A minibinder for an adaptin-like N-terminal domain

The binder covers a largely helical surface near the start of the target chain, a clathrin/coatomer adaptor adaptin-like N-terminal domain-containing protein. The patch mixes hydrophobic side chains with polar and charged ones.

Target sequence: MNSSTEMKQLIIQNIRNDLQSRNPIFINLALQCVANIGDREMAVAFTNDIPRLLISGDTLDAVKQSAALCLLRLHRTSPDSLQLNTEWTARIIHLLNDQHLGVATAAVSLIDALVKRSPDEYKGCINLAVSRLSRMPMT

Starting design, 78 residues: SMRDILKALVLYASGKGLGGAEEAVDIFRFARERLSEEDYRAFAREVAAEAPPSYRDLAEAALNGDEEAIRRFLERHR

Backbone model:
């Protein structure tokens, strides 16, 4: 038995419960934990939960920022675990115009992943992503 | 690394306040069993530095091998 894997499985269920809760403090703690671990197992376990939080209309800005940072971390470690569909495309394009830098950056990253998987379907989104990047603050 | 994962889990539990104390103790006991002495001490020092102040007592008890102090920590957070 792999004790590290057993500990992660227990925590994955606790994280999923918090992500589905109505308490934004607990949602943010769960997102921070996932991002801090940031490995492939976390990406596979939450491949649907975190993008859903990012693009839902009911998500608070503080939660959107945490979800965006978490998604960026997981995208860097497991880009092929991201499972996007056409329903999410319109919502992700809408996020490009979000004033929150973390959310807009996550939207660019998601568009990059979509283009890599289906270039002909999403090549129009490349121009929108490039335009958004050109408007981001230089730091 | 397993040390970084266990630290992330303790910080997650500590942010829940009273609701996370048993989880934090379980994680410390797992860390003691699985990490080298050097890594366990580093883990506990990092938790003491980054966790809420009430969890500093847990980290200190763990570093000293003081099971009585761990039990008192749990009773305070019931």
């Amino acid at each position: 038995m792999n004790s590290s894997t057993e500990m992660k499985q227990l925590i994955i269920q606790n994280i999923r419960n918090d992500l589905q809760s109505r308490n934004p403090i607990f949602i943010n703690l769960a997102l921070q934990c996932v991002a801090n671990i940031g490995d492939r197992e976390m990406a596979v376990a939450f491949t649907n939960d975190i993008p859903r939080l990012l693009i839902s209309g009911d998500t608070l800005d503080a939660v959107k920022q945490s979800a965006a940072l978490c998604l960026l971390r997981l995208h860097r470690t497991s880009p092929d675990s991201l499972q996007l569909n056409t329903e999410w495309t319109a919502r992700i394009i809408h996020l490009l115009n979000d004033q929150h830098l973390g959310v807009a950056t996550a939207a660019v990253s998601l568009i990059d992943a979509l283009v890599k998987r289906s270039p002909d379907e999403y090549k129009g989104c490349i121009n929108l992503a490039v335009s958004r990047l050109s408007r981001m603050p230089m730091t | 690394s397993m040390r970084d994962i266990l630290k992330a889990l303790v910080l997650y539990a500590s942010g829940k306040g009273l609701g996370g104390a048993e989880e934090a103790v379980d994680i410390f006991r797992f860390a003691r069993e699985r990490l080298s002495e050097e890594d366990y001490r580093a883990f506990a020092r990092e938790v003491a530095a980054e966790a809420p102040p009430s969890y500093r007592d847990l980290a200190e008890a763990a570093l000293n091998g003081d099971e009585e102090a761990i039990r008192r920590f749990l009773e305070r957070h019931r």

On binder helix 1, Ile5 rests against target Lys8 and Ile37, Leu9 meets target Met7 and Ile11, and Tyr12 and Lys16 both reach target Asp18. Helix 2 brings Phe30 and Arg34 up to target Ser3. All structures and binding outcomes here are computed predictions, not measurements. Each mutant is made from the working design, the best one so far.

1. I27L/F30L changes binder helix 2, where Ile27 grazes target Met7 and Phe30 lies against target Ser3 and Met7. The pair is predicted to be roughly binding-neutral, and the working design stays. Leu27 still grazes Met7, while Leu30 keeps Met7 and loses Ser3. An aromatic ring at position 30 therefore seems dispensable.

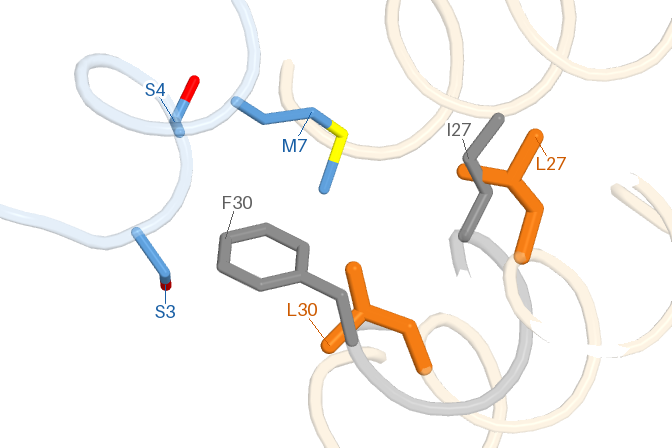
I27L and F30L beside target Ser3, Ser4 and Met7, with old side chains gray, new ones orange and target residues blue. Here and below, any dashes link polar atoms that lie close in one sampled model; the description keeps to bonds found in a majority of the models.

2. I5Y/G15I replaces Ile5, which contacts target Lys8 and Ile37, and Gly15, which just reaches target Leu29. Carrying both, the binder is predicted to bind worse than the working design. It has no reliable placement, so new contacts cannot be read. Both mutations add bulk, and either could crowd helix 1 off the surface.

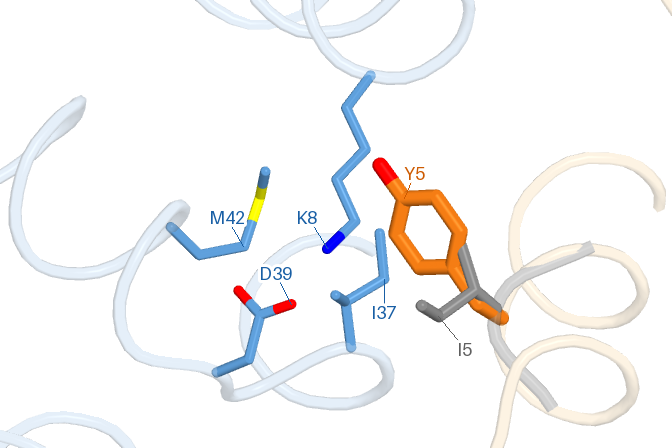
I5Y laid onto the earlier pose, near target Lys8, Ile37 and Asp39.

3. A8L/G19S alters Ala8, in faint contact with target Cys33, Asn36 and Ile37, and Gly19, which has no steady partner. This variant is a much stronger predicted binder and becomes the working design. Leu8 settles against target Asn36 and Ile37, Ser19 meets target Phe26, and binder Glu23 gains contact with target Asn14. Leucine plausibly fills space that alanine leaves open, though either mutation may contribute.

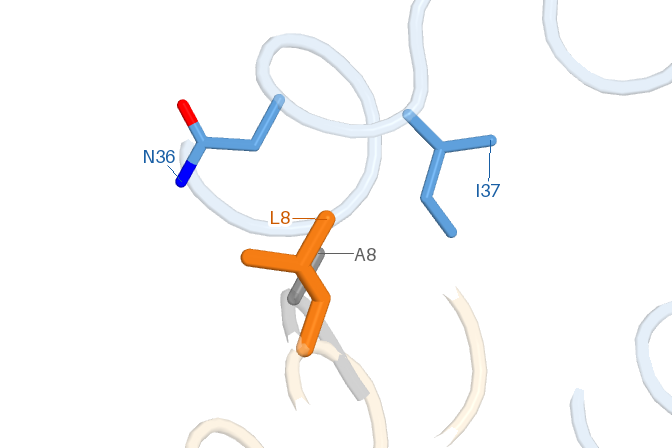
A8L beside target Asn36 and Ile37.

4. K16Y/R34H replaces two basic residues. In the working design, Lys16 forms a salt bridge with target Asp18 and leans on target Phe26, while Arg34 pairs with target Glu6. The change is a large predicted loss for binding, and no dependable pose emerges. Tyrosine is neutral and histidine mostly so, which makes the loss of charge pairing a likely cause.

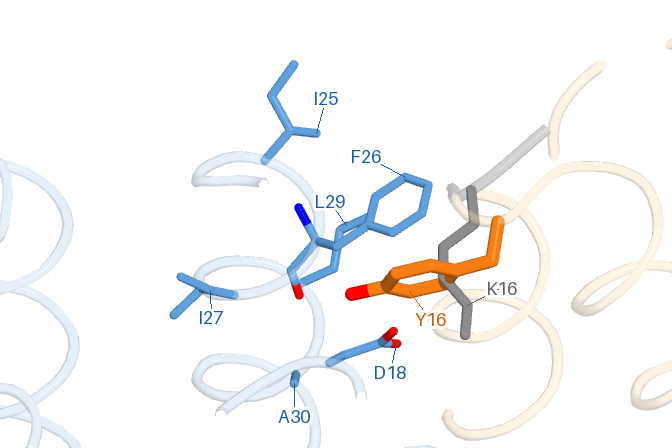
K16Y laid onto the earlier pose, near target Asp18, Phe26 and Leu29.

5. M2G/I27E changes Met2, which touches target Ser3, and Ile27, now brushing target Ile11. With these mutations the binder is expected to bind far worse, and its position is uncertain. Glycine removes a side chain and may fray helix 1, while glutamate brings charge near a hydrophobic patch. Either could be responsible.

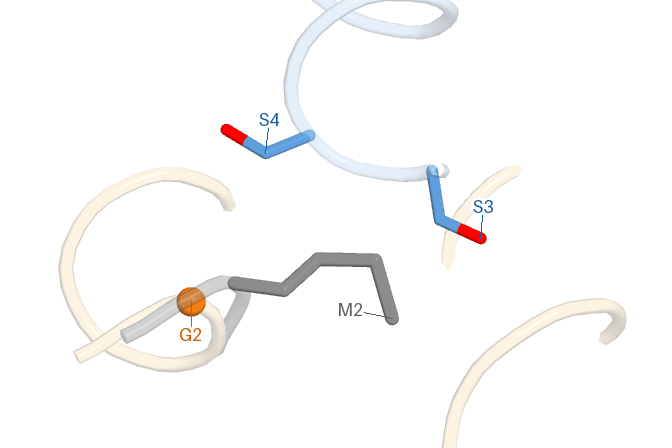
M2G laid onto the earlier pose, beside target Ser3 and Ser4.

6. L8N/Y12I replaces Leu8, against target Asn36 and Ile37, and Tyr12. The tyrosine lies among target Ile11, Ile15, Leu29, Ala30 and Cys33, and hydrogen-bonds to the target's Asp18 and Asn14 backbone. The variant is modelled as a far weaker binder, with no trustworthy pose. Isoleucine cannot supply those hydrogen bonds and asparagine is more polar than leucine, so both sites may suffer.

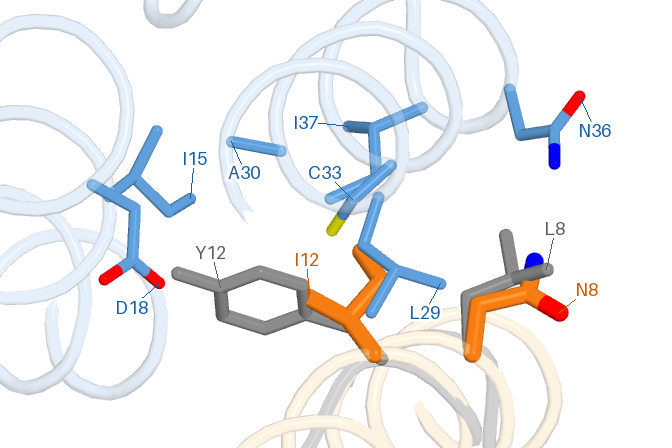
L8N and Y12I laid onto the earlier pose, among target Ile15, Asp18, Cys33, Asn36 and Ile37.

7. L9M/E23M changes Leu9, against target Met7 and Ile11, and Glu23, which touches target Ile11 and hydrogen-bonds to target Asn14. The pair is a large computed loss for binding and leaves the pose unresolved. Met23 probably gives up the hydrogen bond, and the longer Met9 may fit poorly. The two effects cannot be separated.

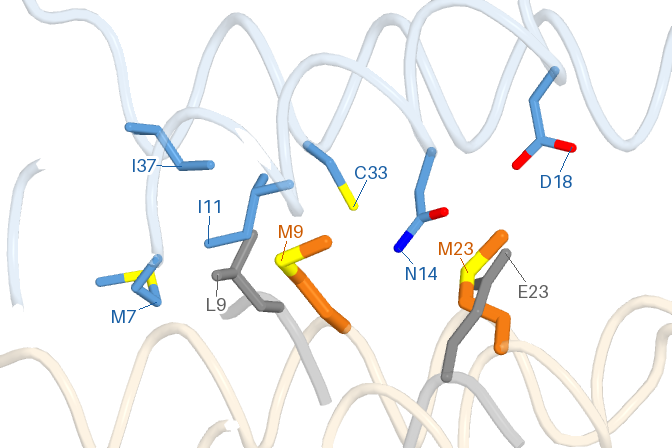
L9M and E23M with target Met7, Ile11 and Asn14.

8. Y12R/F30Y alters Tyr12, in its hydrophobic pocket beside target Asp18, and Phe30, now against target Glu6, Met7 and Leu10. Carrying these, the binder is predicted to bind far worse, and no reliable contacts can be assigned. Burying arginine's charge is likely costly, and the added hydroxyl at position 30 may lack a partner.

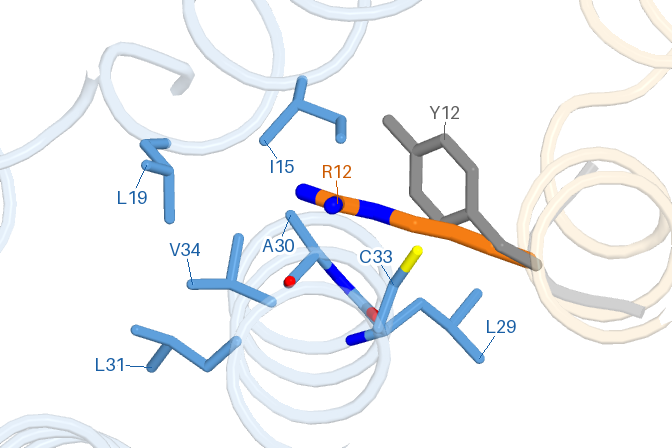
Y12R laid onto the earlier pose, among target Ile15, Leu29, Ala30 and Cys33.

9. S19G/A51V returns Ser19, which touches target Phe26, to glycine and changes Ala51, a loop residue with no steady target contact. The variant is a weaker predicted binder than the working design. Neither new residue holds a contact with the target. This suggests that serine helps, through Phe26 or by steadying helix 2, although Val51 could affect the fold.

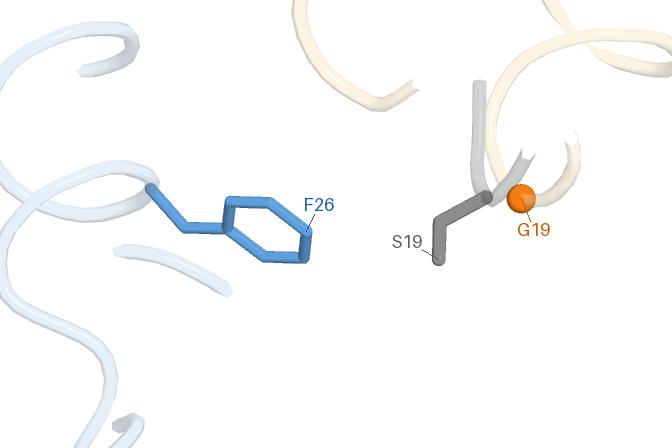
S19G beside target Phe26.

10. E23F/F30Y replaces Glu23, next to target Ile11 and Asn14, and Phe30, next to target Glu6, Met7 and Leu10. This is a large predicted loss for binding, without a settled pose. Phenylalanine is bulky and cannot keep the hydrogen bond to Asn14. Tyr30 is again suspect, but as in mutant 8 it does not come alone.

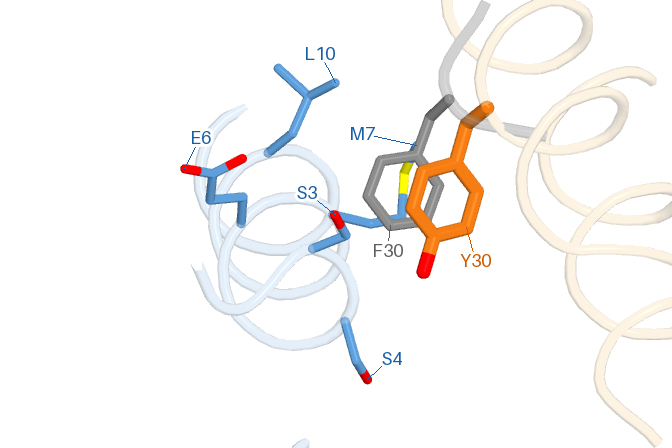
F30Y with target Glu6, Met7 and Leu10.

11. L6F/I27V changes Leu6, against target Met7, and Ile27, at the edge of target Ile11. With this pair the binder is expected to bind worse. Phe6 still meets Met7, Val27 has no steady contact, and binder Tyr12 loses its hydrogen bond to the target Asn14 backbone. Altered packing may nudge helix 1 enough to disturb the tyrosine.

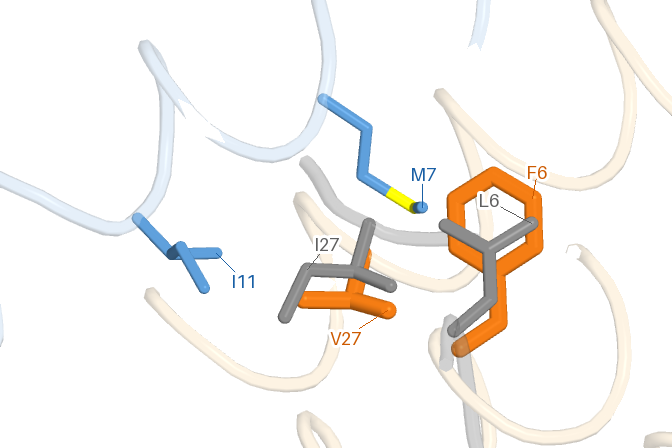
L6F and I27V beside target Met7 and Ile11.

12. L9P/S19F replaces Leu9, on target Met7 and Ile11, and Ser19, on target Phe26. The variant is a far weaker binder in the prediction and cannot be placed with confidence. Proline lacks the backbone NH that a helix needs, so it probably distorts helix 1. Phe19 may also be too large for its site.

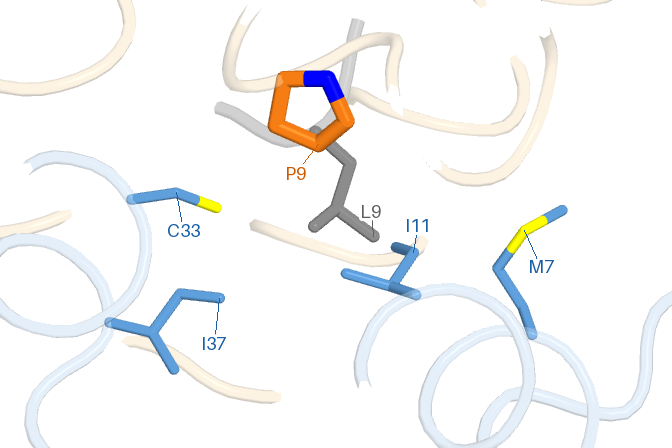
L9P with target Met7, Ile11, Cys33 and Ile37.

13. L9A/R34E shortens Leu9, on target Met7 and Ile11, and reverses the charge of Arg34, which pairs with target Glu6. The pair is a predicted gain for binding and is carried forward. Ala9 keeps Ile11, and Glu34 touches and hydrogen-bonds to target Ser3. Binder Met2 gains target Ser4, while binder Ser19 loses target Phe26. A smaller residue 9 may let the helices reseat, and glutamate may suit the start of a target helix, but neither mutation is tested alone.

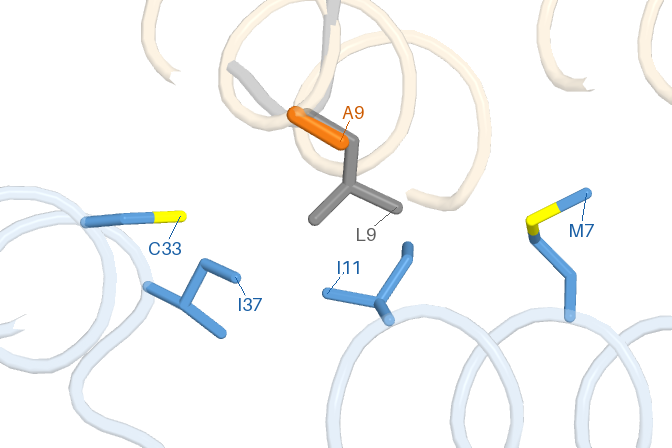
L9A with target Met7, Ile11, Cys33 and Ile37.

14. M2F/E23D changes Met2, against target Ser4, and Glu23, against target Asn14. Carrying both, the binder is predicted to bind better, and it becomes the working design. Phe2 covers target Ser4 and Met7, while Asp23 only skims Asn14. Binder Ile5 and Ser19 regain target Lys8 and Phe26 respectively, and binder Leu6 leaves Met7. The ring plausibly takes over the packing on that methionine, though aspartate may share the credit.

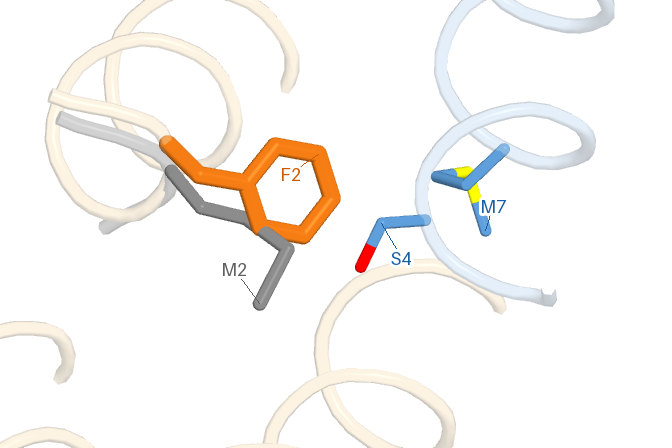
M2F beside target Ser4 and Met7.

15. K16R/E34L replaces Lys16, which pairs with target Asp18 and touches target Phe26, and Glu34, hydrogen-bonded to target Ser3. The change is a large computed loss for binding, with no dependable pose. Leucine cannot keep the bond to Ser3. Arginine preserves the charge, so any harm at position 16 would more likely come from shape.

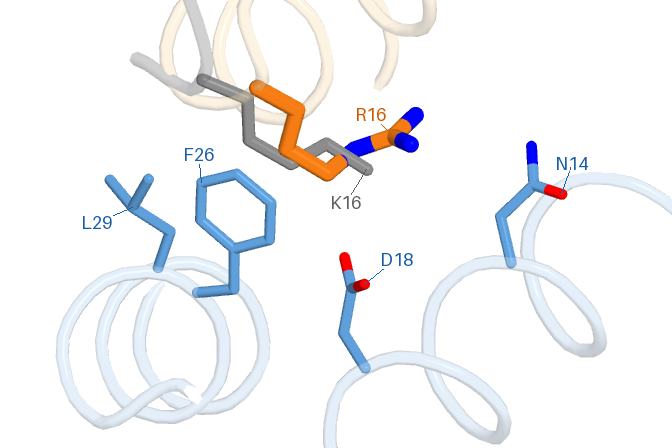
K16R laid onto the earlier pose, near target Asp18, Phe26 and Leu29.

16. L8V/K16Y alters Leu8, on target Asn36 and Ile37, and Lys16, on target Asp18 and Phe26. With these the binder is predicted to bind far worse, and its placement is unclear. Valine is shorter than leucine and less suited to a helix, and tyrosine cannot form the salt bridge. Both may matter.

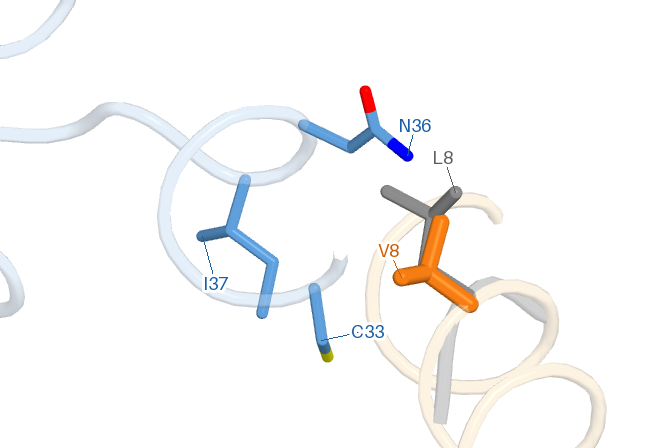
L8V laid onto the earlier pose, beside target Cys33, Asn36 and Ile37.

17. Y12R/A42R replaces Tyr12, with its pocket contacts and hydrogen bonds to target Asn14 and Asp18, and Ala42 in helix 3, which has no steady target contact. The variant is a far weaker predicted binder. The pose shifts, Arg12 retains only target Cys33, and binder Ile5 and Phe30 lose target Lys8 and Ser3 respectively. Arg42 stays off the interface, so Y12R is the likelier cause.

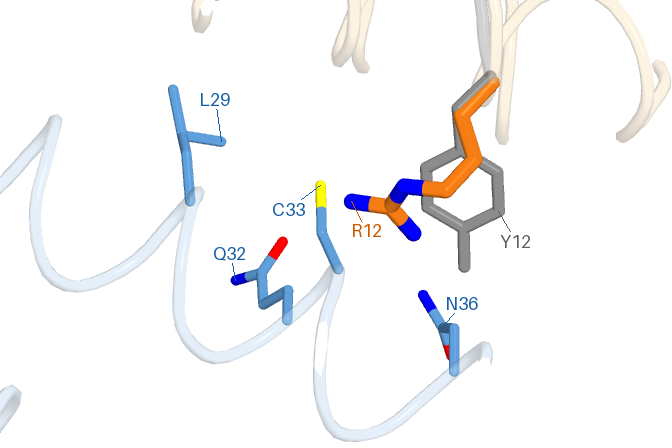
Y12R with the old binder laid onto the new pose, near target Leu29, Gln32, Cys33 and Asn36.

The best design overall is mutant 14, which carries M2F/A8L/L9A/G19S/E23D/R34E. It is predicted to bind far better than the start, with a confidently modelled interface.

Final sequence: SFRDILKLAVLYASGKGLSGAEDAVDIFRFAREELSEEDYRAFAREVAAEAPPSYRDLAEAALNGDEEAIRRFLERHR

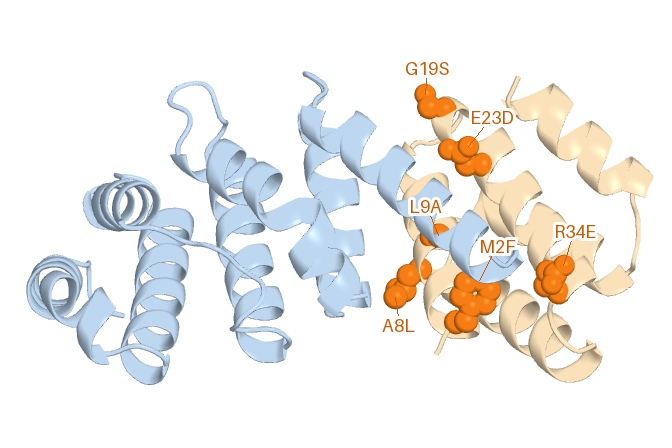
The final complex, with the target pale blue, the binder pale orange and side chains that differ from the start as orange spheres.

The predictions favor an interface carried mainly by binder helix 1. Tyr12 offers a ring to target Ile15, Leu29, Ala30 and Cys33, and hydrogen bonds to the target's Asp18 and Asn14 backbone. Binder Lys16 supplies the positive partner for Asp18. Hydrophobic side chains suit binder positions 2, 5 and 8, with phenylalanine on target Met7 and isoleucine and leucine around target Ile37. Alanine is enough at position 9.

On helix 2, the favored set is serine at 19 by target Phe26, an acidic residue at 23 near target Asn14, phenylalanine or leucine at 30 on target Met7, and glutamate at 34 for target Ser3. Because the mutations come in pairs, these individual preferences remain inferences. The predictions argue against replacing binder Tyr12 or Lys16, putting proline or extra glycine in helix 1, shortening Leu8, or placing large hydrophobic residues at the polar positions 19, 23 and 34.